# Fitting a nanobody to the strand and helix of a DUF559 protein

This site on a DUF559 domain-containing protein from Pseudomonadota poses a mixed chemical problem. A strand offers backbone groups for hydrogen bonding, while a nearby helix sets greasy side chains among polar ones. A binder has to cover the hydrophobic surface without stranding the polar groups.

The target sequence: MTKEPTDFARQLRQRETHAEKLLWKRLRGGRLDGLKFRRQHPVGRYFADFACESARLIVELDGGVHDQDDTHLNDHVRQQEIEALGWFVLRFRNEQVTVALDTVLDAIRVQAQMAVTVSSHPPVG

The starting binder, a nanobody (VHH): QVQLQESGGGLVQAGGSLRLSCTASGRILNIYSHGWFRQAPGKDREFVAAIYPNEFFMDNAGSVKGRFTISRDNAKNTVYLQMNSLKPEDTAVYYCAALASSKGGHLIWDLYWGQGTQVTVSS

Structure prediction before any mutation:
Amino acid sequence: MTKEPTDFARQLRQRETHAEKLLWKRLRGGRLDGLKFRRQHPVGRYFADFACESARLIVELDGGVHDQDDTHLNDHVRQQEIEALGWFVLRFRNEQVTVALDTVLDAIRVQAQMAVTVSSHPPVG
Amino acid sequence: QVQLQESGGGLVQAGGSLRLSCTASGRILNIYSHGWFRQAPGKDREFVAAIYPNEFFMDNAGSVKGRFTISRDNAKNTVYLQMNSLKPEDTAVYYCAALASSKGGHLIWDLYWGQGTQVTVSS
Repeated sequence: MTKEPTDFARQLRQRETHAEKLLWKRLRGGRLDGLKFRRQHPVGRYFADFACESARLIVELDGGVHDQDDTHLNDHVRQQEIEALGWFVLRFRNEQVTVALDTVLDAIRVQAQMAVTVSSHPPVG
Repeated sequence: QVQLQESGGGLVQAGGSLRLSCTASGRILNIYSHGWFRQAPGKDREFVAAIYPNEFFMDNAGSVKGRFTISRDNAKNTVYLQMNSLKPEDTAVYYCAALASSKGGHLIWDLYWGQGTQVTVSS
């Protein structure tokens, strides 16, 4: 009846795992426009939640409900380091996946289409 | 939260030019990419061109390379698609799209679409 604090923490962890499973079900086996995603892909010193090599696209799920300045700084550094290795990085909250999965998939599809179908223009600096 | 408004579509003869505009408004923290897709009747939606924060841009080289130019006015959160040497095959509804962050969180991206603007290229 009355929920304990440990029940709340368990529910949060289960929601994070659930979001990863929901997204993977839609990405696995090339189900999203034939794009080949891998889970827990090594990139530099990090492991990316989902990665598509052909689109140079990483998708990260953020389970943090209470964003703080320190959390935002760490996420910013991680993203910059991964982007410096030549990857595009999209981040979504777990809630976006559980509540609006089709919009998350559309965002992934849109970015992948940009990356896969283009020739890069070399304005090398 | 974020709205995209297209303008500049219309009817033009083959060989002519049009310039499309798309302005992003609302509570925008950052724009990851901003650009254009198109959809002709009976066809799948097709990427046209997009621009990124560091002036890096991409286009669909197989269909539009050399004829379309994307540019941006950051002060107005507006991208432009200059379409030259238009062909009947370019006839489509052109949709503005942006991956942007707003009140949902820093570095948390959402996809936004405009309502589309018709471009018709007659022979």

Residues are numbered sequentially along each chain, not by an antibody scheme. Every structure here is predicted, and every binding verdict is computed from those structures rather than measured. Each round makes one mutation in the running best.

## CDR1 and CDR2 near the target's C-terminal end

Round 1. The binder's Ser33, in CDR1, rests against the target's Met114. Does Ser33 to Thr impair binding?

Result: Yes, predicted binding is severely impaired. No reliable bound structure emerges, so there are no new contacts to inspect. The extra methyl group may simply not fit here.

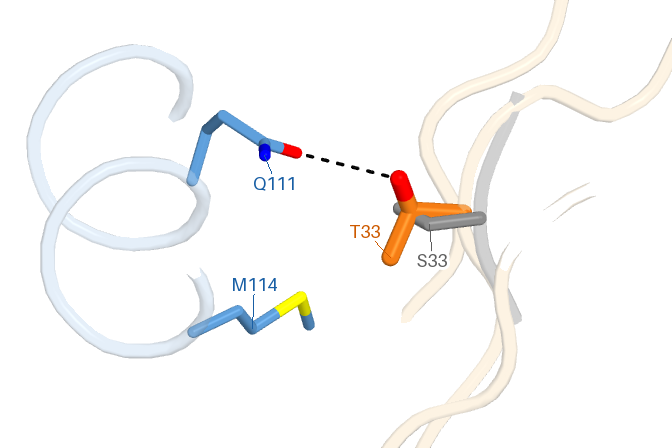
Ser33 to Thr near Gln111 and Met114, with the old side chain in gray, the new one in orange and target residues in blue. Each close-up shows one of several predicted models, with close polar atoms joined by dashes; the text counts only contacts that most of the models share.

Round 2. Phe56, in the binder's CDR2, lies against the target's Ser120. Should Phe56 to Tyr be avoided?

Result: Not necessarily; it is predicted to be neutral. The tyrosine only grazes the target's Pro122, and other contacts come and go. This peripheral position probably contributes little, and Phe56 stays.

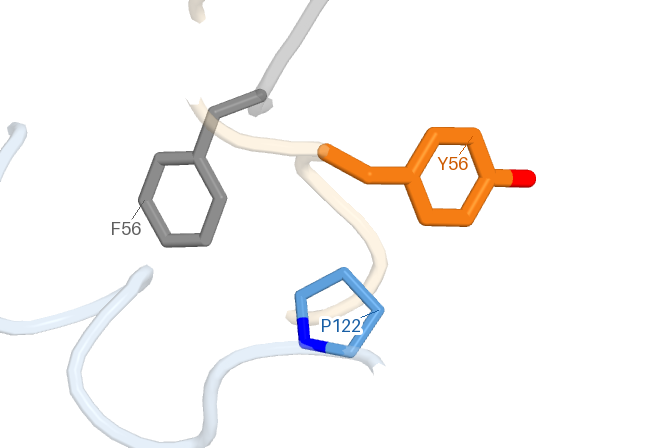
Phe56 to Tyr near the target's Pro122, with the old binder overlaid on the new pose.

## CDR3 and CDR2 along the helix and strand

Round 3. The binder's Leu111, in CDR3, sits on the target's helical Asp106, Ala107 and Val110. How does Leu111 to Val stack up against the running best?

Result: Ahead of it in predicted binding, so Val111 is carried forward. Valine keeps Asp106 and Val110, and the pose shifts. The binder's Tyr32 now reaches the target's Gln111 and its Leu99 reaches Leu90, while contacts with His76 disappear. A shorter side chain may let the nanobody settle more comfortably against the helix.

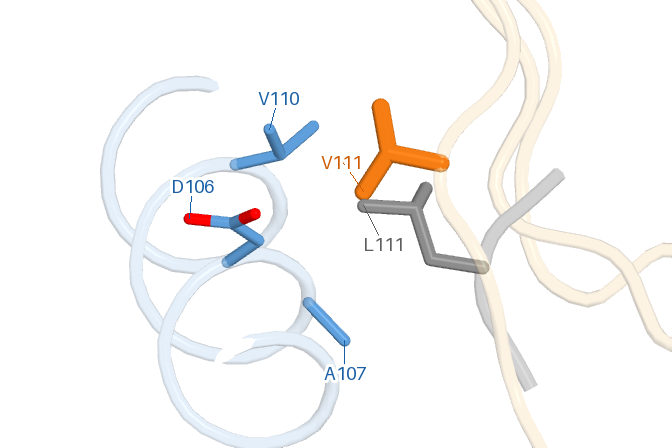
Leu111 to Val beside the target's Asp106, Ala107 and Val110.

Round 4. Trp109, also in the binder's CDR3, touches the target's Phe92 and hydrogen-bonds to the Arg91 backbone, while its own backbone bonds to Gln96. Would you expect Trp109 to His to help the binder engage?

Result: No, it should greatly hinder engagement. The prediction finds no convincing way to dock this variant. Histidine is smaller and more polar, and probably cannot replace the broad indole surface against the strand.

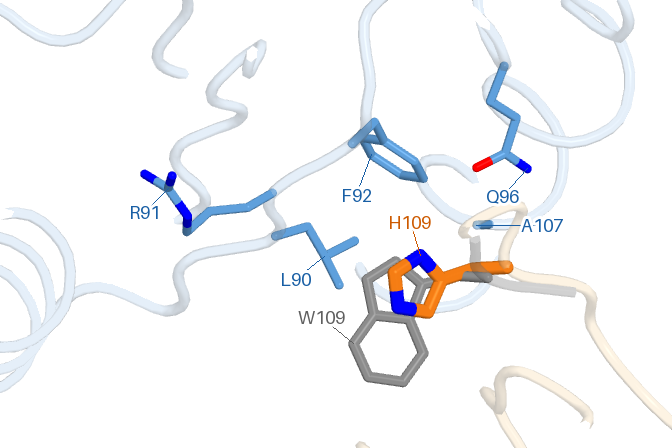
Trp109 to His near the target's Leu90, Arg91, Phe92 and Gln96, with the variant overlaid on the earlier pose.

Round 5. The binder's Asp59, in CDR2, now only brushes the target's Ser120 and His121. Does Asp59 to Asn impair binding?

Result: No, it improves predicted binding, and Asn59 joins the running best. It hydrogen-bonds to the backbone of the target's Met114, although contacts from the binder's Met58 and Asn60 are lost. An amide can donate a hydrogen bond where a carboxylate cannot, which likely suits the carbonyls near the end of a helix.

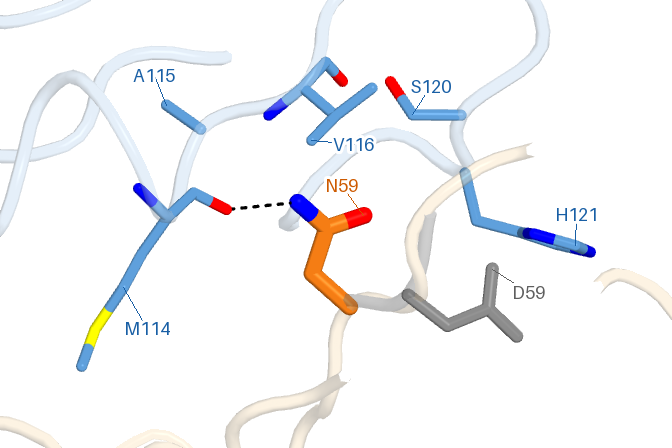
Asp59 to Asn near the target's Met114, Ser120 and His121, with the old binder overlaid on the new pose.

Round 6. Ile108, in the binder's CDR3, leans on the target's Arg93. Should Ile108 to Val be avoided?

Result: Not necessarily; computed binding is about the same. Valine touches the target's Gln96 instead, so the missing carbon seems to matter little beside these polar residues. Ile108 stays.

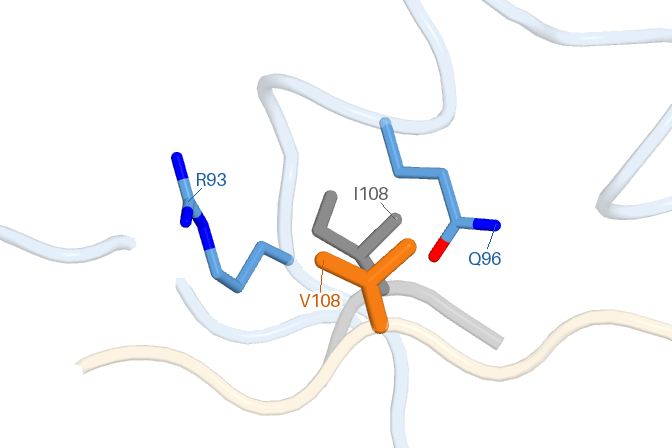
Ile108 to Val beside the target's Arg93 and Gln96.

Round 7. The binder's Leu99, early in CDR3, touches both Leu90 on the target's strand and Ala107 on its helix. How does Leu99 to Ile compare with the running best?

Result: It comes out ahead in the prediction and is kept. Isoleucine gives up Leu90 but lies along Ala107, Val110 and Gln111. The two side chains are isomers, so the gain probably comes from shape, with branching nearer the backbone suiting this helix face.

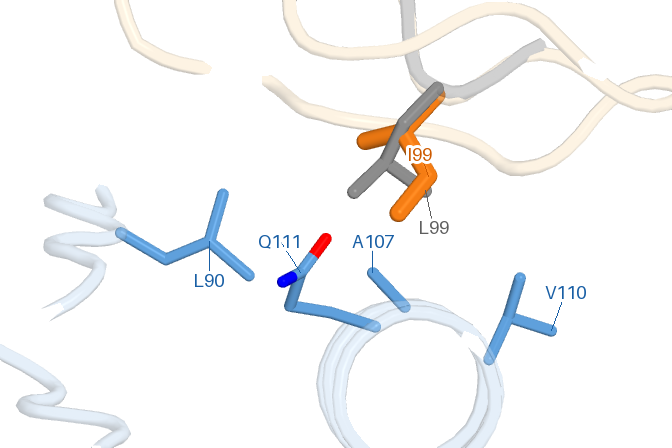
Leu99 to Ile among the target's Leu90, Ala107, Val110 and Gln111.

## CDR1 and CDR3 around the strand

Round 8. The binder's Tyr32, in CDR1, contacts the target's Val89, Leu90 and Gln111 and hydrogen-bonds to the Val89 backbone. Would you expect Tyr32 to Asp to help engagement?

Result: No, it should hinder engagement badly. Aspartate hardly reaches those residues and loses the hydrogen bond, and the binder's Leu107 slips off the target's Asp62 and Arg91. A short, charged side chain seems unable to span strand and helix as the ring does.

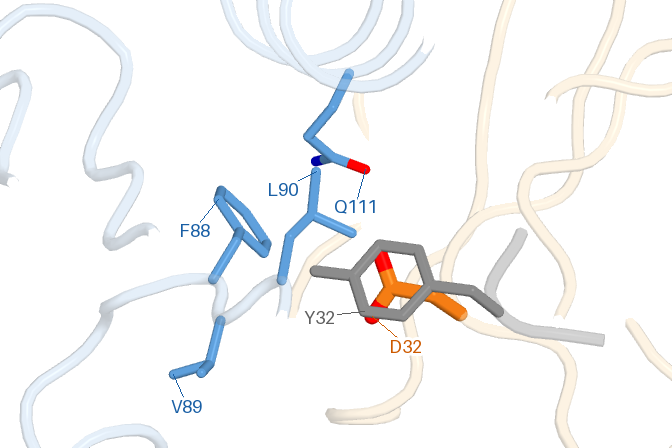
Tyr32 to Asp near the target's Phe88, Val89, Leu90 and Gln111.

Round 9. His106, in the binder's CDR3, touches the target's His72, and its backbone hydrogen-bonds to Arg93. Does His106 to Glu impair binding?

Result: No; predicted binding is left intact. Glutamate makes only glancing contact with Arg93, with no salt bridge despite the opposite charges. The histidine's contacts appear dispensable, but with no gain His106 stays.

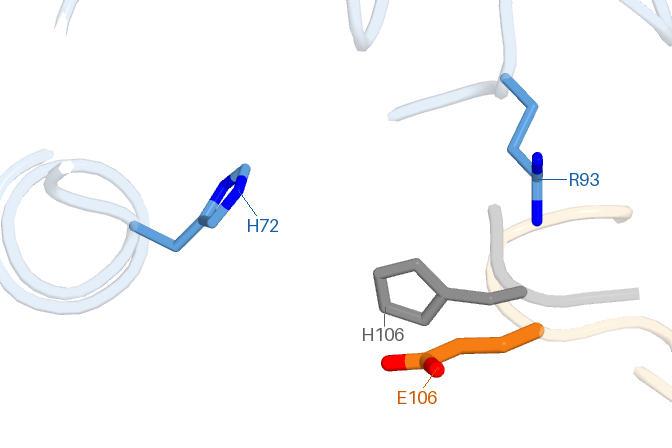
His106 to Glu near the target's His72 and Arg93.

Round 10. The binder's Ile99 lies along the target's Ala107, Val110 and Gln111. Should Ile99 to Thr be avoided?

Result: Yes, predicted binding drops steeply, and no trustworthy complex is found. Threonine branches like isoleucine but is shorter and carries a hydroxyl. Branching alone is apparently not enough without hydrophobic bulk.

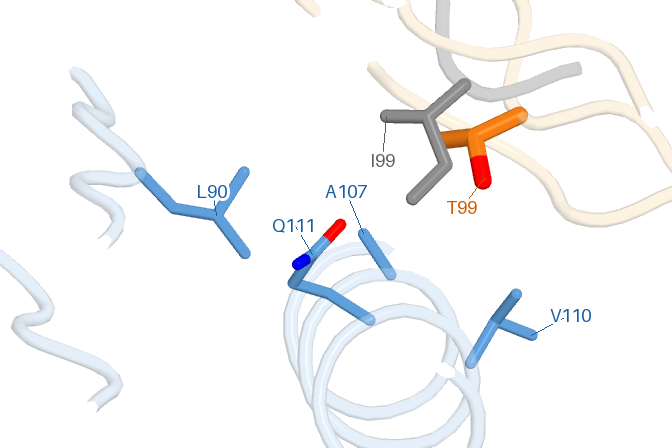
Ile99 to Thr near the target's Leu90, Ala107, Val110 and Gln111.

Round 11. The binder's Tyr32 still spans the target's Val89, Leu90 and Gln111. How does Tyr32 to Asn stack up against the running best?

Result: Far behind it in computed binding. Like aspartate, asparagine scarcely meets these residues and loses the bond to the Val89 backbone. Since the neutral amide also fares poorly, the likely problem is lost reach and ring surface more than charge.

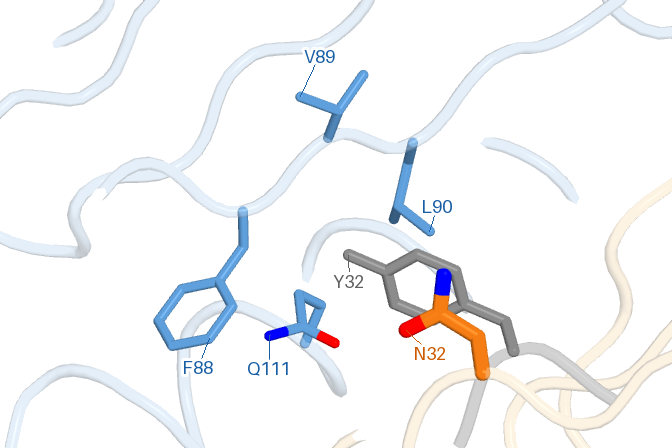
Tyr32 to Asn near the target's Phe88, Val89, Leu90 and Gln111.

Round 12. The binder's His106 again starts in contact with the target's His72 and Arg93. Would you expect His106 to Ser to help engagement?

Result: No, modelled engagement seems unaffected. Serine just skims Arg93. With three quite different side chains performing alike, this position looks permissive, and His106 remains.

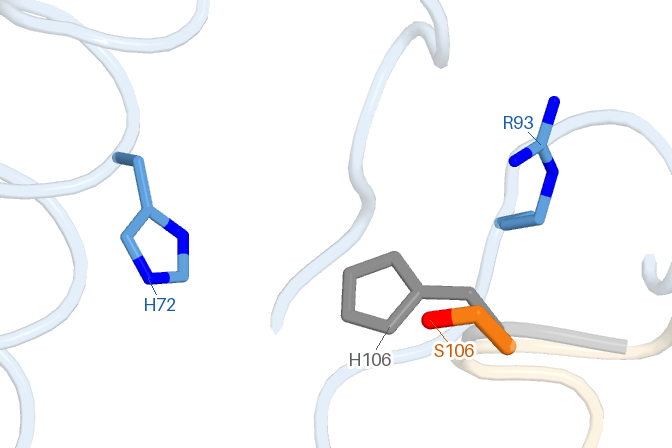
His106 to Ser near the target's His72 and Arg93.

## Around Met114, Phe88 and Arg93

Round 13. The binder's Asn59 hydrogen-bonds to the backbone of the target's Met114. Does Asn59 to Leu impair binding?

Result: Yes, predicted binding is impaired. Leucine rests against Met114, but its side chain cannot hydrogen-bond. Asparagine outperforms both aspartate and leucine, which suggests that a neutral donor matters here more than size or grease.

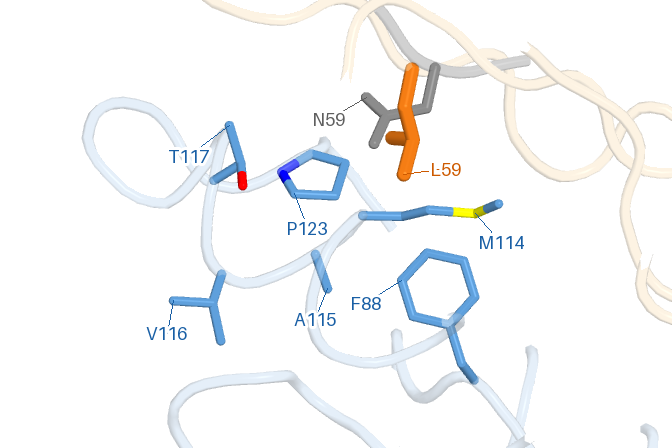
Asn59 to Leu near the target's Phe88, Met114, Ala115 and Val116.

Round 14. Tyr52, in the binder's CDR2, contacts the target's Phe88 and Gln111 and hydrogen-bonds to the latter. Should Tyr52 to Ile be avoided?

Result: Yes, computed binding falls sharply. Isoleucine keeps Phe88 and meets Ala115 but loses Gln111, and the binder's Leu107 sheds several strand contacts. The binder's Ser33 picks up a hydrogen bond to Gln111, which apparently cannot replace tyrosine's ring and hydroxyl.

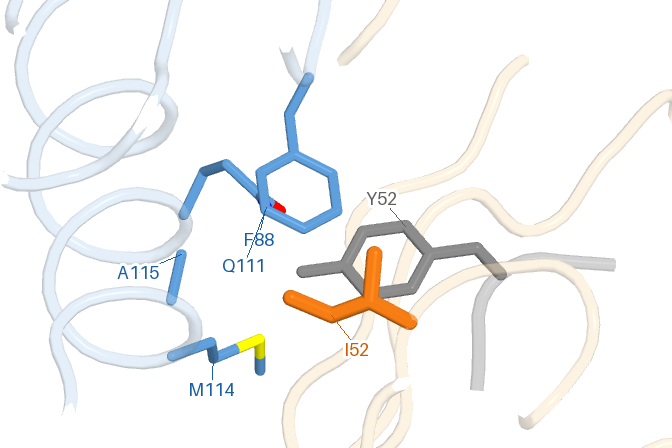
Tyr52 to Ile among the target's Phe88, Gln111, Met114 and Ala115.

Round 15. The binder's Leu107, in CDR3, covers the target's Asp62, Arg91, Phe92 and Arg93, pairing backbone to backbone with Arg93. How does Leu107 to Trp compare with the running best?

Result: Roughly level in the prediction. Tryptophan keeps the same partners and the backbone bond. There seems to be room for bulk but no reward for it, so Leu107 stays.

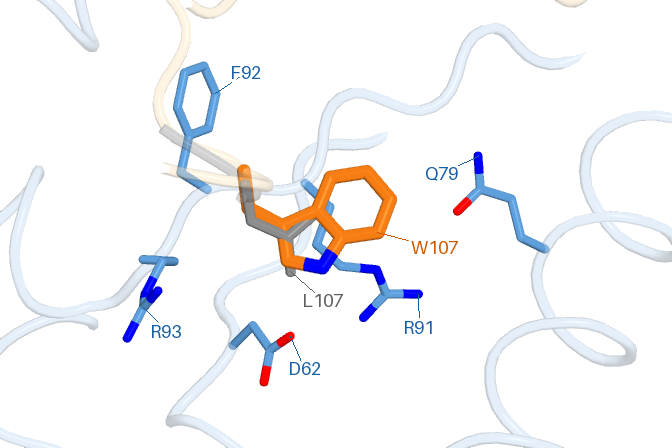
Leu107 to Trp against the target's Asp62, Arg91, Phe92 and Arg93.

Round 16. Ala50, in the binder's CDR2, touches the target's Met114. Would you expect Ala50 to Val to help engagement?

Result: No, predicted engagement is essentially unchanged. Valine also touches Met114, while the binder's Leu107 and Ile108 reshuffle their contacts. The extra bulk appears merely tolerated, and Ala50 stays.

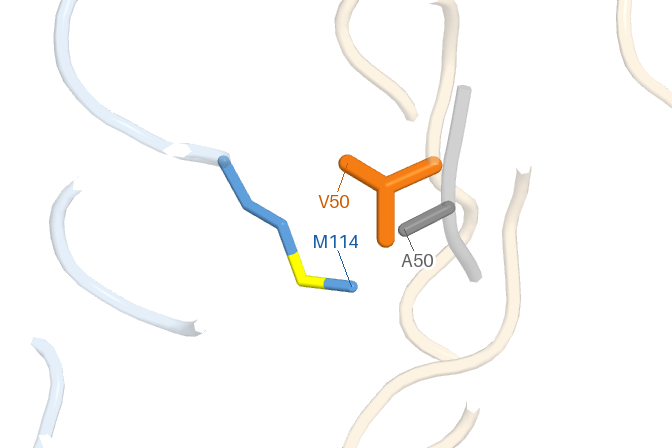
Ala50 to Val beside the target's Met114.

## The complete interface

The best design overall carries Leu111 to Val, Asp59 to Asn and Leu99 to Ile. Its predicted binding is far better than that of the start, and its interface is modelled with confidence.

Its sequence: QVQLQESGGGLVQAGGSLRLSCTASGRILNIYSHGWFRQAPGKDREFVAAIYPNEFFMNNAGSVKGRFTISRDNAKNTVYLQMNSLKPEDTAVYYCAAIASSKGGHLIWDVYWGQGTQVTVSS

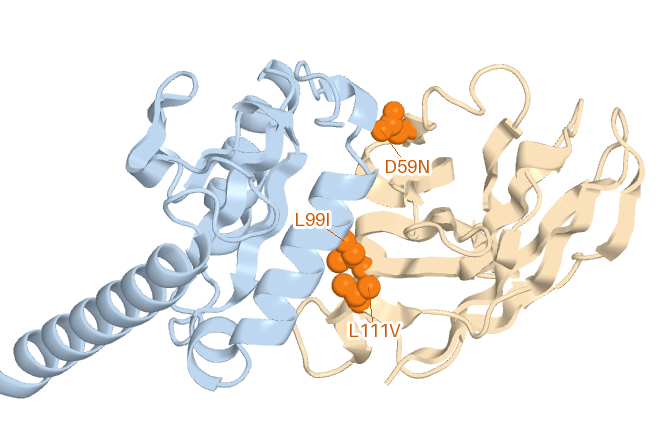
The final complex, with the target in pale blue, the binder in pale orange and the side chains that differ from the start as orange spheres.

## What this target wants from a binder

Against the target's helix, the predictions favor well-fitted hydrophobic side chains: the binder's Ile99 and Val111 on the patch around Ala107 and Val110. The target's Met114 is surrounded by the binder's Ser33, Ala50 and framework residues Phe37 and Phe47, although the framework pair is untested. The Met114 backbone is best served by a neutral hydrogen-bond donor, Asn59.

Along the target's strand from Phe88 to Arg93, the predictions favor large aromatics. The binder's Tyr32 and Tyr52 each link the strand to the target's Gln111, combining packing with a hydrogen bond, while Trp109 covers Leu90 and Phe92.

Binder positions 50, 56, 106, 107 and 108 tolerate the substitutions tried, with no predicted gain. The predictions argue against smaller replacements for Tyr32, Tyr52 or Trp109, against threonine at 33 or 99, and against an acidic or purely hydrophobic side chain at 59.